# A nanobody against the bacillibactin transport regulator, one substitution at a time

The surface before us belongs to the bacillibactin transport regulator from Bacteroidaceae, whose sequence here may be a single domain. The patch our nanobody covers is mostly helical, with a few loop residues, and it mixes hydrophobic side chains with polar and charged ones.

The target: MGEVNKVRKAKDSEKIKNLVDQWVRNKEYLMHDIGVEKLGKVLGINRTYISNYINDTYQTNFNTWIHKMRIAEAQRLIMENPQTALGQIASMTGYTDQAHFCKQFRVVTGTSPTKWRKENADN

The starting nanobody: EVQLVESGGGLVQAGGSLRLFCAASGFTISNYGLAWLRQAPGKRREWVAMIIDTGFTTYADSVKDRFTISRDNAKNTVSLQMNSLKPEDTAIYFCAALALGGRYLGGRYSHWGQGTQVTVSS

In silico complex, binder last:
């Protein structure tokens, strides 16, 4: 790899960071039809570069990265809206299937959304 | 024992700034979600900001672009920089640690500090 390739890779990494950060600021991780290939098409970036960026930056894979962000938003929504049905929270955070939402909530937090709400939102 | 201790609160004029700190002991913050919440008199406790283990942050709409949550894993602290403060930001501010992947804190899914008072005068 020559010096030109190293400079081009550094510029590409900064471009990827800026585009991914903007995508996150726009809350696009809450869209229900998300995948690394679709994100690549949206951002104009090869999916392998996105996967590598996520792994190198956040020490996780793309799907885990998405679910962690979605569940963090769900926790916020539960705290701010303690009367809102969990199916609605699931829909607001990009899940079309409440069972899948509950599974990912447990994977990320260690407990169900119902138990989590009872402990944190009912005070 | 698991503890979270907030500091940095006080009285500030509208438009001013404060930085809150939260020191954790009895656990390593790098493996947990960390949040700031607040409670104004007569109101429900509300979400302010969260940072998770990946560094992803989320903010209440009312504080977005004015407040910044950050963490220092080496010092085992989380902080909240509060700029352009408004009277409606007056509240007791609480630091919280949130379980990730079944990593409980003293048998709970979350643990809370005692809070620090922020008062913003007009």
């Amino acid at each position: 790899m020559g010096e030109v390739n190293k400079v081009r890779k550094a510029k590409d990494s900064e471009k990827i960071k800026n585009l991914v950060d903007q995508w996150v600021r726009n809350k696009e991780y809450l869209m229900h039809d998300i995948g690394v290939e679709k994100l690549g098409k949206v951002l104009g970036i090869n999916r392998t570069y996105i996967s590598n960026y996520i792994n190198d930056t956040y020490q996780t894979n793309f799907n885990t990265w998405i679910h962690k962000m979605r569940i963090a938003e769900a926790q916020r929504l539960i705290m701010e809206n303690p009367q809102t049905a969990l199916g609605q929270i699931a829909s607001m955070t990009g899940y079309t299937d409440q069972a899948h939402f509950c599974k990912q909530f447990r994977v990320v937090t260690g407990t169900s959304p119902t138990k989590w709400r009872k402990e944190n939102a009912d005070n | 024992e698991v503890q979270l201790v907030e500091s940095g609160g006080g009285l500030v004029q509208a438009g001013g700034s404060l930085r809150l700190f939260c020191a954790a002991s009895g656990f390593t913050i790098s493996n947990y979600g960390l949040a700031w919440l607040r409670q104004a008199p007569g109101k429900r406790r509300e979400w302010v900001a969260m940072i998770i283990d990946t560094g992803f942050t989320t903010y209440a709409d009312s504080v977005k672009d004015r407040f910044t949550i950050s963490r220092d894993n080496a010092k085992n602290t989380v902080s909240l920089q509060m700029n352009s403060l408004k009277p409606e930001d007056t509240a007791i501010y609480f630091c919280a640690a949130l379980a990730l992947g079944g990593r409980y804190l003293g048998g709970r899914y979350s643990h809370w500090g005692q809070g620090t008072q922020v008062t913003v005068s007009s």

All structures and binding outcomes here are computed, not measured. Residues are numbered sequentially along each chain, without an antibody scheme. Each step makes one substitution in the parent, the best design so far.

## Step 1: Serine in place of Gly101

Problem: Can you tell me whether serine in place of Gly101, in CDR3, loses or gains affinity relative to the parent?

Solution: Neither gain nor loss is predicted. Gly101 makes a backbone-to-backbone hydrogen bond with the target's Val108, and serine keeps it, as we might expect of a bond that needs no side chain. The binder's Thr58 also picks up contact with target Arg76, without evident benefit. Glycine stays.

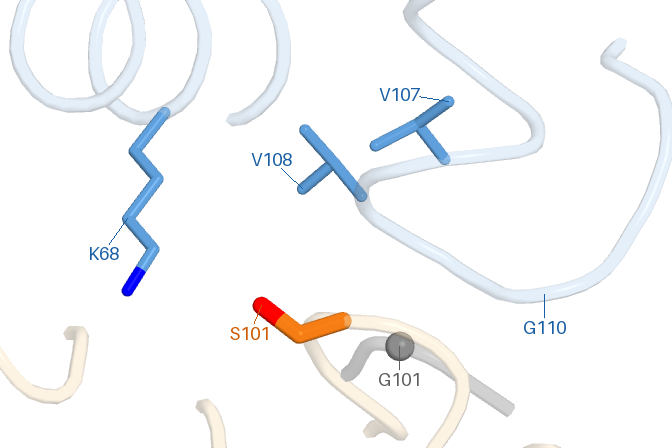
Serine in place of Gly101 near target Lys68, Val107, Val108 and Gly110, with the old residue gray, the new orange and the target's residues blue. Dashes in these pictures mark polar contacts in a single prediction; the text counts only contacts that most of the models share.

## Step 2: Tryptophan in place of Leu98

Problem: Will tryptophan in place of Leu98, in CDR3, let the binder engage the target more strongly?

Solution: Yes, more strongly, the prediction says. Leucine only grazes the target's Gln75 and Trp116, whereas tryptophan rests against Trp116. Its broad ring probably spans a gap that leucine leaves open. We carry Trp98 forward.

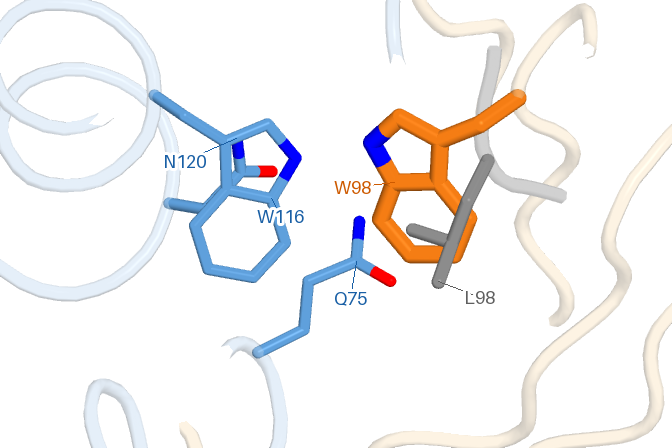
Tryptophan in place of Leu98, with target Gln75, Trp116 and Asn120.

## Step 3: Asparagine in place of Thr54

Problem: Would asparagine in place of Thr54, in CDR2, help or hurt the interaction?

Solution: It is predicted to hurt badly. Threonine lies against the target's Tyr58, while the asparagine variant cannot be placed reliably, so we have no new contacts to inspect. Perhaps threonine's methyl group suits that aromatic neighbour better than a polar amide does. We keep Thr54.

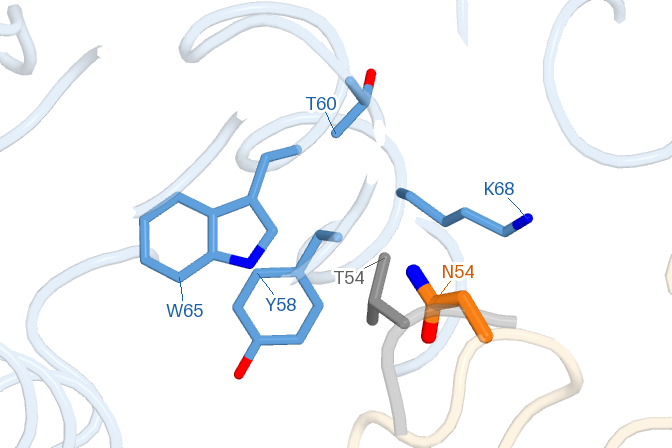
Asparagine in place of Thr54, with target Tyr58, Thr60, Trp65 and Lys68.

## Step 4: Valine in place of Tyr109

Problem: Who can say whether valine in place of Tyr109, in CDR3, loses or gains affinity?

Solution: It loses predicted affinity. Both side chains touch the target's Thr111 and Glu119, so the partners alone do not explain the loss. A small, branched valine may simply cover them less fully than a tyrosine ring. Tyr109 remains.

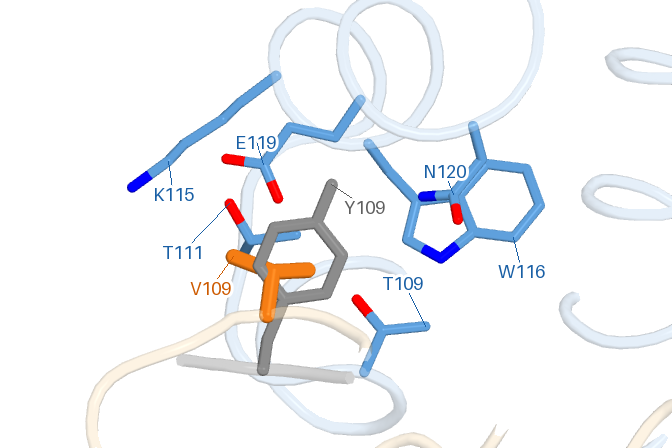
Valine in place of Tyr109, with target residues including Thr111, Lys115 and Glu119.

## Step 5: Leucine in place of Thr58

Problem: Will leucine in place of Thr58, in CDR2, give the binder a stronger hold?

Solution: Yes, the computed hold is stronger. In the parent, threonine hardly reaches the target's Ala72, Glu73 and Arg76; leucine settles against all three. Remember that even charged residues offer hydrocarbon stems to lean on. Leucine seems to have a suitable size and shape for this stretch of helix, and it joins Trp98 in the parent.

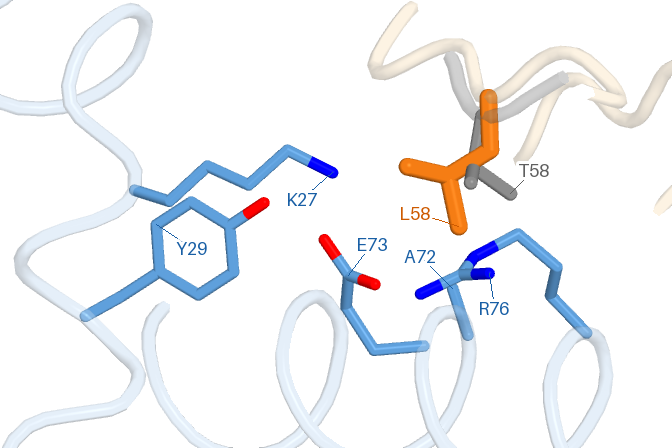
Leucine in place of Thr58, with target residues including Ala72, Glu73 and Arg76.

## Step 6: Lysine in place of Arg108

Problem: Would lysine in place of Arg108, in CDR3, help or hurt?

Solution: Neither, really, according to the prediction. Arginine leans on the target's Glu119 and forms a salt bridge with it. Lysine keeps the positive charge but only brushes that residue. We can infer that this bridge contributes little, as often happens when water competes for both charges. The parent keeps Arg108.

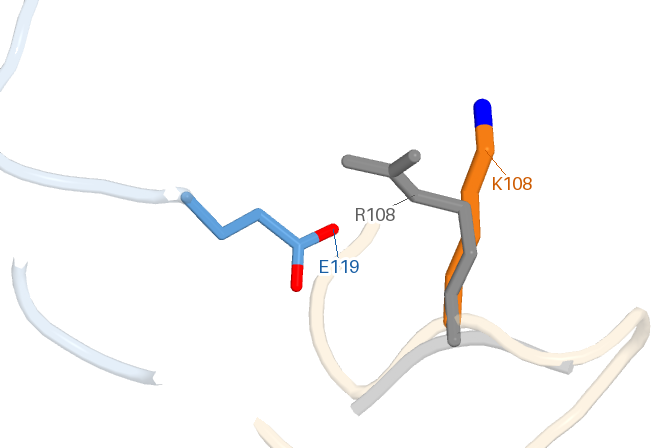
Lysine in place of Arg108, with target Glu119.

## Step 7: Tryptophan in place of Ile52

Problem: Does tryptophan in place of Ile52, in CDR2, lose or gain affinity relative to the parent?

Solution: It loses a great deal of predicted affinity. Isoleucine sits against the target's Lys68. With tryptophan, the nanobody adopts a different pose, and the new ring meets target Met92 instead. The likely reading is that the original arrangement has no room for so much bulk. Ile52 stays.

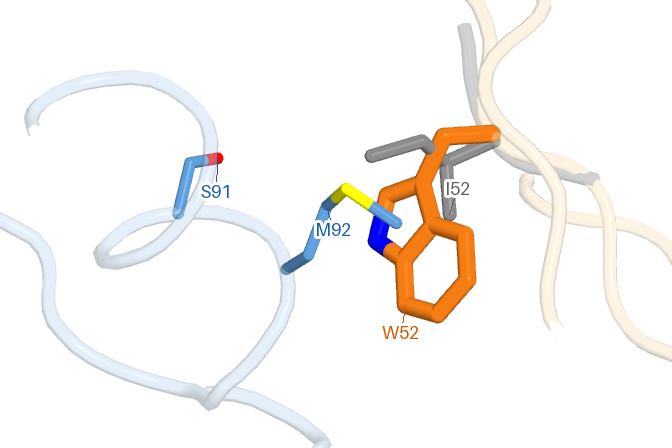
Tryptophan in place of Ile52, with the old binder laid onto the new pose beside target Ser91 and Met92.

## Step 8: Tyrosine in place of Ser110

Problem: Will tyrosine in place of Ser110, in CDR3, let the binder engage more strongly?

Solution: No, less strongly, as modelled. Serine's hydrogen bond to the target's Asn120 gives way to simple packing, and the salt bridge from binder Arg108 to target Glu119 disappears. Since step 6 suggests that the bridge matters little, suspicion falls on the hydrogen bond: tyrosine probably holds its hydroxyl too far out. We retain Ser110.

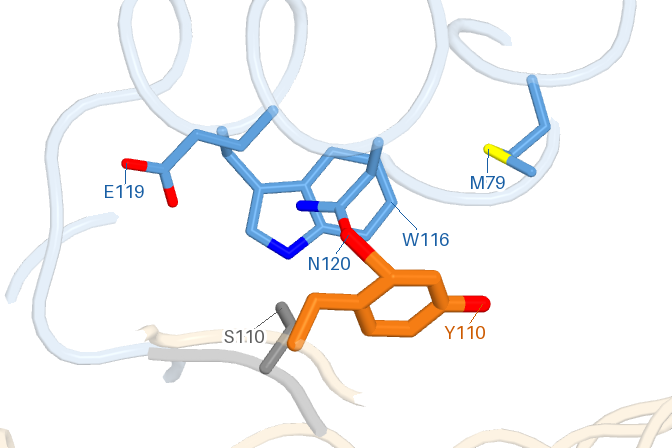
Tyrosine in place of Ser110, with target Met79, Trp116, Glu119 and Asn120.

## Step 9: Leucine in place of Phe56

Problem: Would leucine in place of Phe56, in CDR2, help or hurt the interaction?

Solution: It hurts predicted binding severely. Phenylalanine covers a hydrophobic patch formed by the target's Val24, Tyr29, Met69 and Ala72; leucine reaches only Tyr29 and Met69.

Other contacts shift too. The binder's Ile52 now meets target Met69 and Ala72, and its Thr54 meets target Trp65, but its Leu58 leaves target Glu73 and its Trp98 leaves target Trp116. Apparently the patch needs a particular shape as well as hydrophobicity. Phe56 stays.

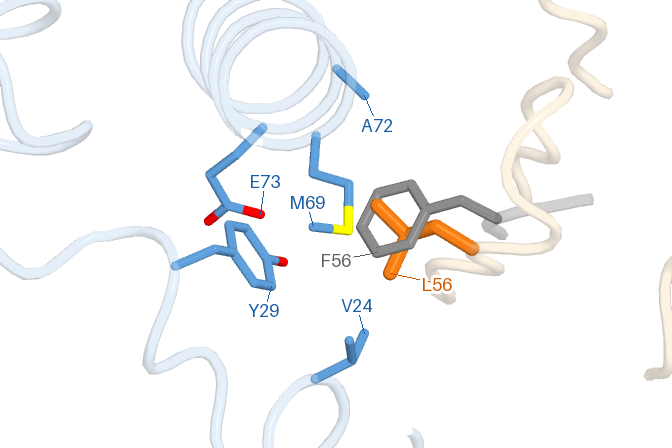
Leucine in place of Phe56, with target Val24, Tyr29, Met69, Ala72 and Glu73.

## Step 10: Serine in place of Asp53

Problem: Tell me, please, does serine in place of Asp53, in CDR2, lose or gain affinity?

Solution: Predicted affinity falls steeply. Aspartate forms a salt bridge with the target's Lys68, which a short, neutral serine cannot reproduce. No trustworthy pose emerges for the variant, so we can only infer that this charge pair helps anchor the loop. We keep Asp53.

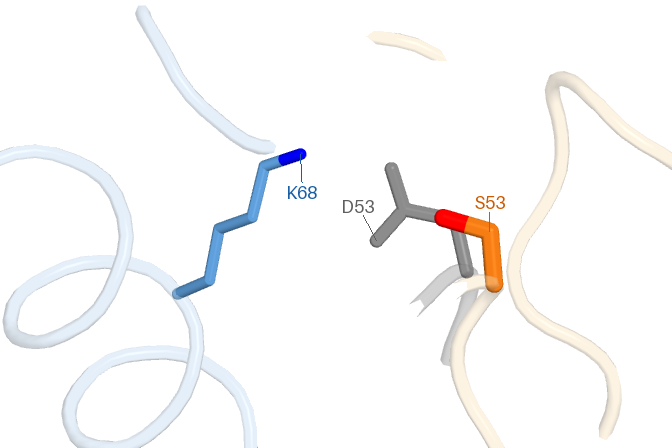
Serine in place of Asp53, with the variant laid onto the parent's pose beside target Lys68.

## Step 11: Alanine in place of Leu58

Problem: Will alanine in place of Leu58 let the binder engage the target more strongly?

Solution: No, far less strongly, by prediction. Leucine gives CDR2 its contact with the target's Ala72, Glu73 and Arg76, and with alanine the binder's placement becomes uncertain. A lone methyl group presumably falls short of that helix. Leu58 remains.

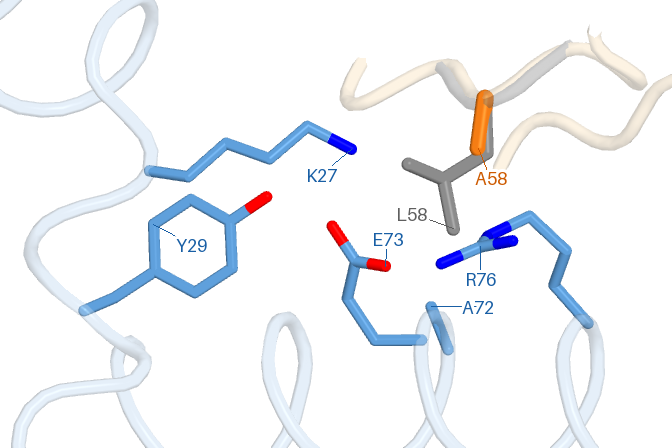
Alanine in place of Leu58, laid onto the parent's pose near target Ala72, Glu73 and Arg76.

## Step 12: Tryptophan in place of Leu58

Problem: Would tryptophan in place of Leu58 help or hurt?

Solution: It is expected to hurt greatly. Tryptophan makes a hydrogen bond to the target's Glu73 but gives up leucine's packing along that helix. The binder's Phe56 also loses target Ala72, and its framework Leu37 loses target Met79. The large ring may wedge the surfaces apart, at a cost the new bond cannot repay. We keep leucine.

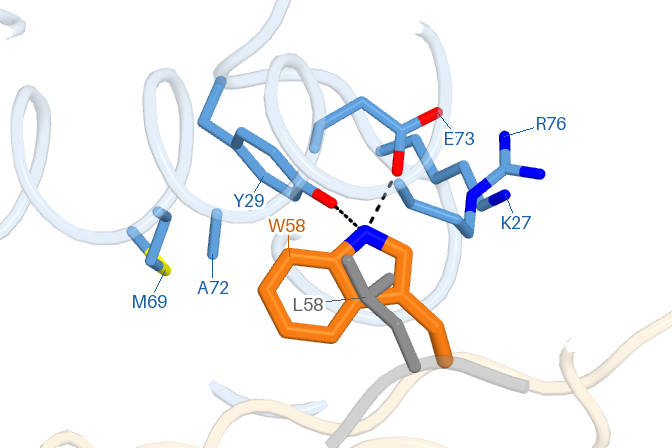
Tryptophan in place of Leu58, with target residues including Tyr29, Ala72, Glu73 and Arg76.

## Step 13: Phenylalanine in place of Leu58

Problem: Can anyone say whether phenylalanine in place of Leu58 loses or gains affinity?

Solution: It loses heavily in computed affinity. Where leucine fits against the target's Ala72, Glu73 and Arg76, phenylalanine yields no dependable pose to examine. Together with the tryptophan result, this suggests that the site accommodates rigid aromatic rings poorly. The parent is unchanged.

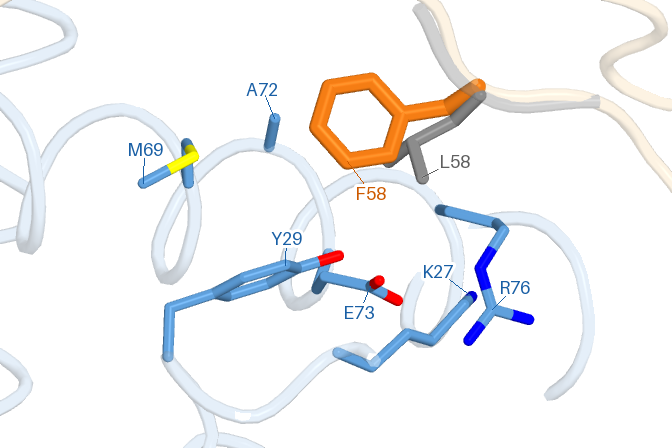
Phenylalanine in place of Leu58, laid onto the parent's pose near target Met69, Ala72, Glu73 and Arg76.

## Step 14: Isoleucine in place of Leu58

Problem: Will isoleucine in place of Leu58 make the binder hold on more strongly?

Solution: No, about as strongly, the prediction says. Isoleucine keeps the contacts with the target's Ala72 and Glu73, though not with Arg76. A medium-sized aliphatic side chain appears to be what counts, with some freedom in its branching. With nothing gained, Leu58 stays.

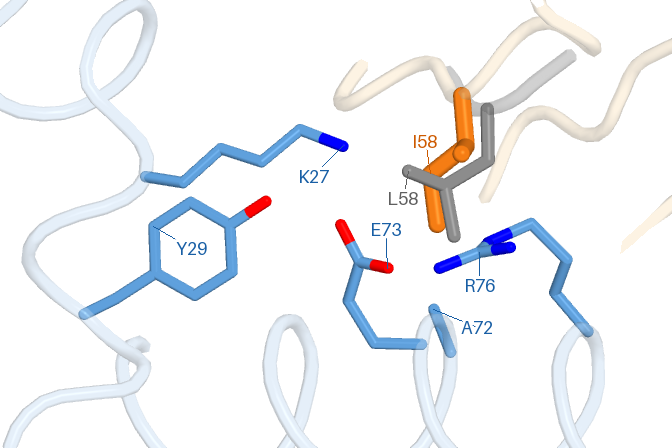
Isoleucine in place of Leu58, with target residues including Ala72, Glu73 and Arg76.

## Step 15: Serine in place of Tyr104

Problem: Would serine in place of Tyr104, in CDR3, help or hurt the interaction?

Solution: It is predicted to help. Neither residue touches the target consistently, so we must look elsewhere. New hydrogen bonds join binder Tyr109 to the backbone of target Gly110, binder Ser110 to target Glu119, and the binder's framework Trp112 to target Asn120. Meanwhile, binder Arg108 loses its salt bridge to Glu119. Removing the ring may let the loop settle differently, though the contacts do not show how. Ser104 joins Leu58 and Trp98 in the parent.

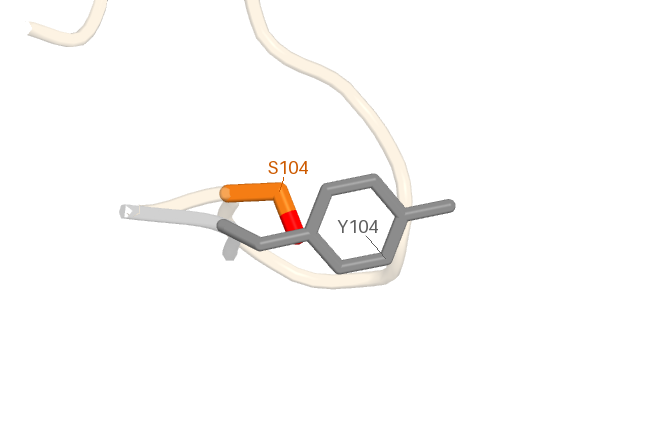
Serine in place of Tyr104, with no target residue close enough to be drawn.

## Step 16: Leucine in place of Trp98

Problem: In this parent, does leucine in place of Trp98 lose or gain affinity?

Solution: It loses predicted affinity. Tryptophan now lies against the target's Gln75, Trp116 and Asn120, and hydrogen-bonds to Asn120. Leucine retains only Trp116, and the binder's Trp112 also loses its packing and hydrogen bond with Asn120. As in step 2, the larger ring seems to fill this space better. Trp98 stays.

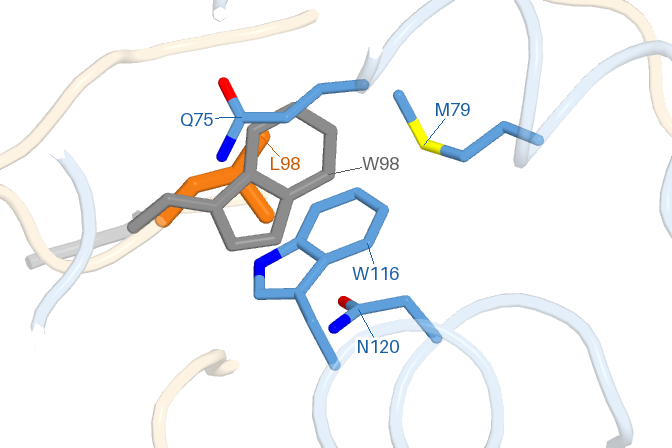
Leucine in place of Trp98, with target Gln75, Met79, Trp116 and Asn120.

## Step 17: Tyrosine in place of Phe56

Problem: Will tyrosine in place of Phe56 let the binder engage the target more strongly?

Solution: No, far less strongly, as computed. Tyrosine keeps phenylalanine's contacts with the target's Val24, Tyr29, Met69 and Ala72 and adds a hydrogen bond to Tyr29. Binder Tyr109 even gains a backbone hydrogen bond to target Glu119. These contacts do not explain the loss. One possibility is that burying a hydroxyl in this hydrophobic patch costs more than its bond returns. We keep Phe56.

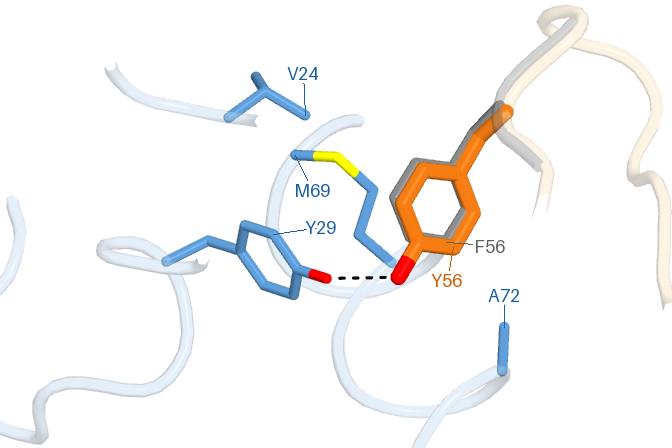
Tyrosine in place of Phe56, with target Val24, Tyr29, Met69 and Ala72.

## What does this target want from a binder?

The best design in this ranked series has leucine in place of Thr58, tryptophan in place of Leu98 and serine in place of Tyr104. Its predicted binding is far better than the starting nanobody's, and its interface is modelled with confidence.

Its sequence: EVQLVESGGGLVQAGGSLRLFCAASGFTISNYGLAWLRQAPGKRREWVAMIIDTGFTLYADSVKDRFTISRDNAKNTVSLQMNSLKPEDTAIYFCAAWALGGRSLGGRYSHWGQGTQVTVSS

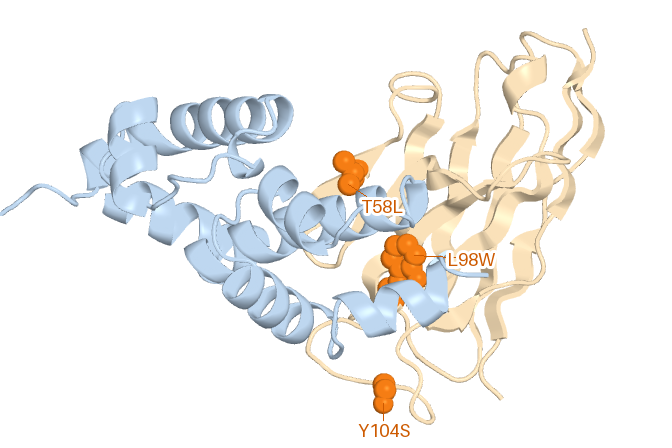
The whole final complex, with the target pale blue, the binder pale orange and the side chains that differ from the start as orange spheres.

In CDR2, the predictions favor a close fit: phenylalanine at 56 on the target's hydrophobic patch, aspartate at 53 and isoleucine at 52 against target Lys68, threonine at 54 against target Tyr58, and leucine or isoleucine at 58 beside target Ala72 and Glu73.

In CDR3, they favor tryptophan at 98 against target Trp116, tyrosine at 109 against target Thr111, and a small hydrogen-bonding serine at 110 near target Glu119 and Asn120. Serine is preferred to tyrosine at 104, apparently indirectly, while 101 accepts glycine or serine and 108 accepts arginine or lysine. The binder's framework Leu37, Arg44, Trp47 and Trp112 complete the interface, largely around target Met79, though no step tests them.

The predictions argue against extra bulk at binder positions 52 and 110, serine for the charged residue at 53, asparagine at 54, leucine or tyrosine at 56, a tiny or aromatic side chain at 58, and smaller aliphatic residues at 98 and 109. Above all, they favor side chains whose size and shape match the site, even over alternatives that add a hydrogen bond.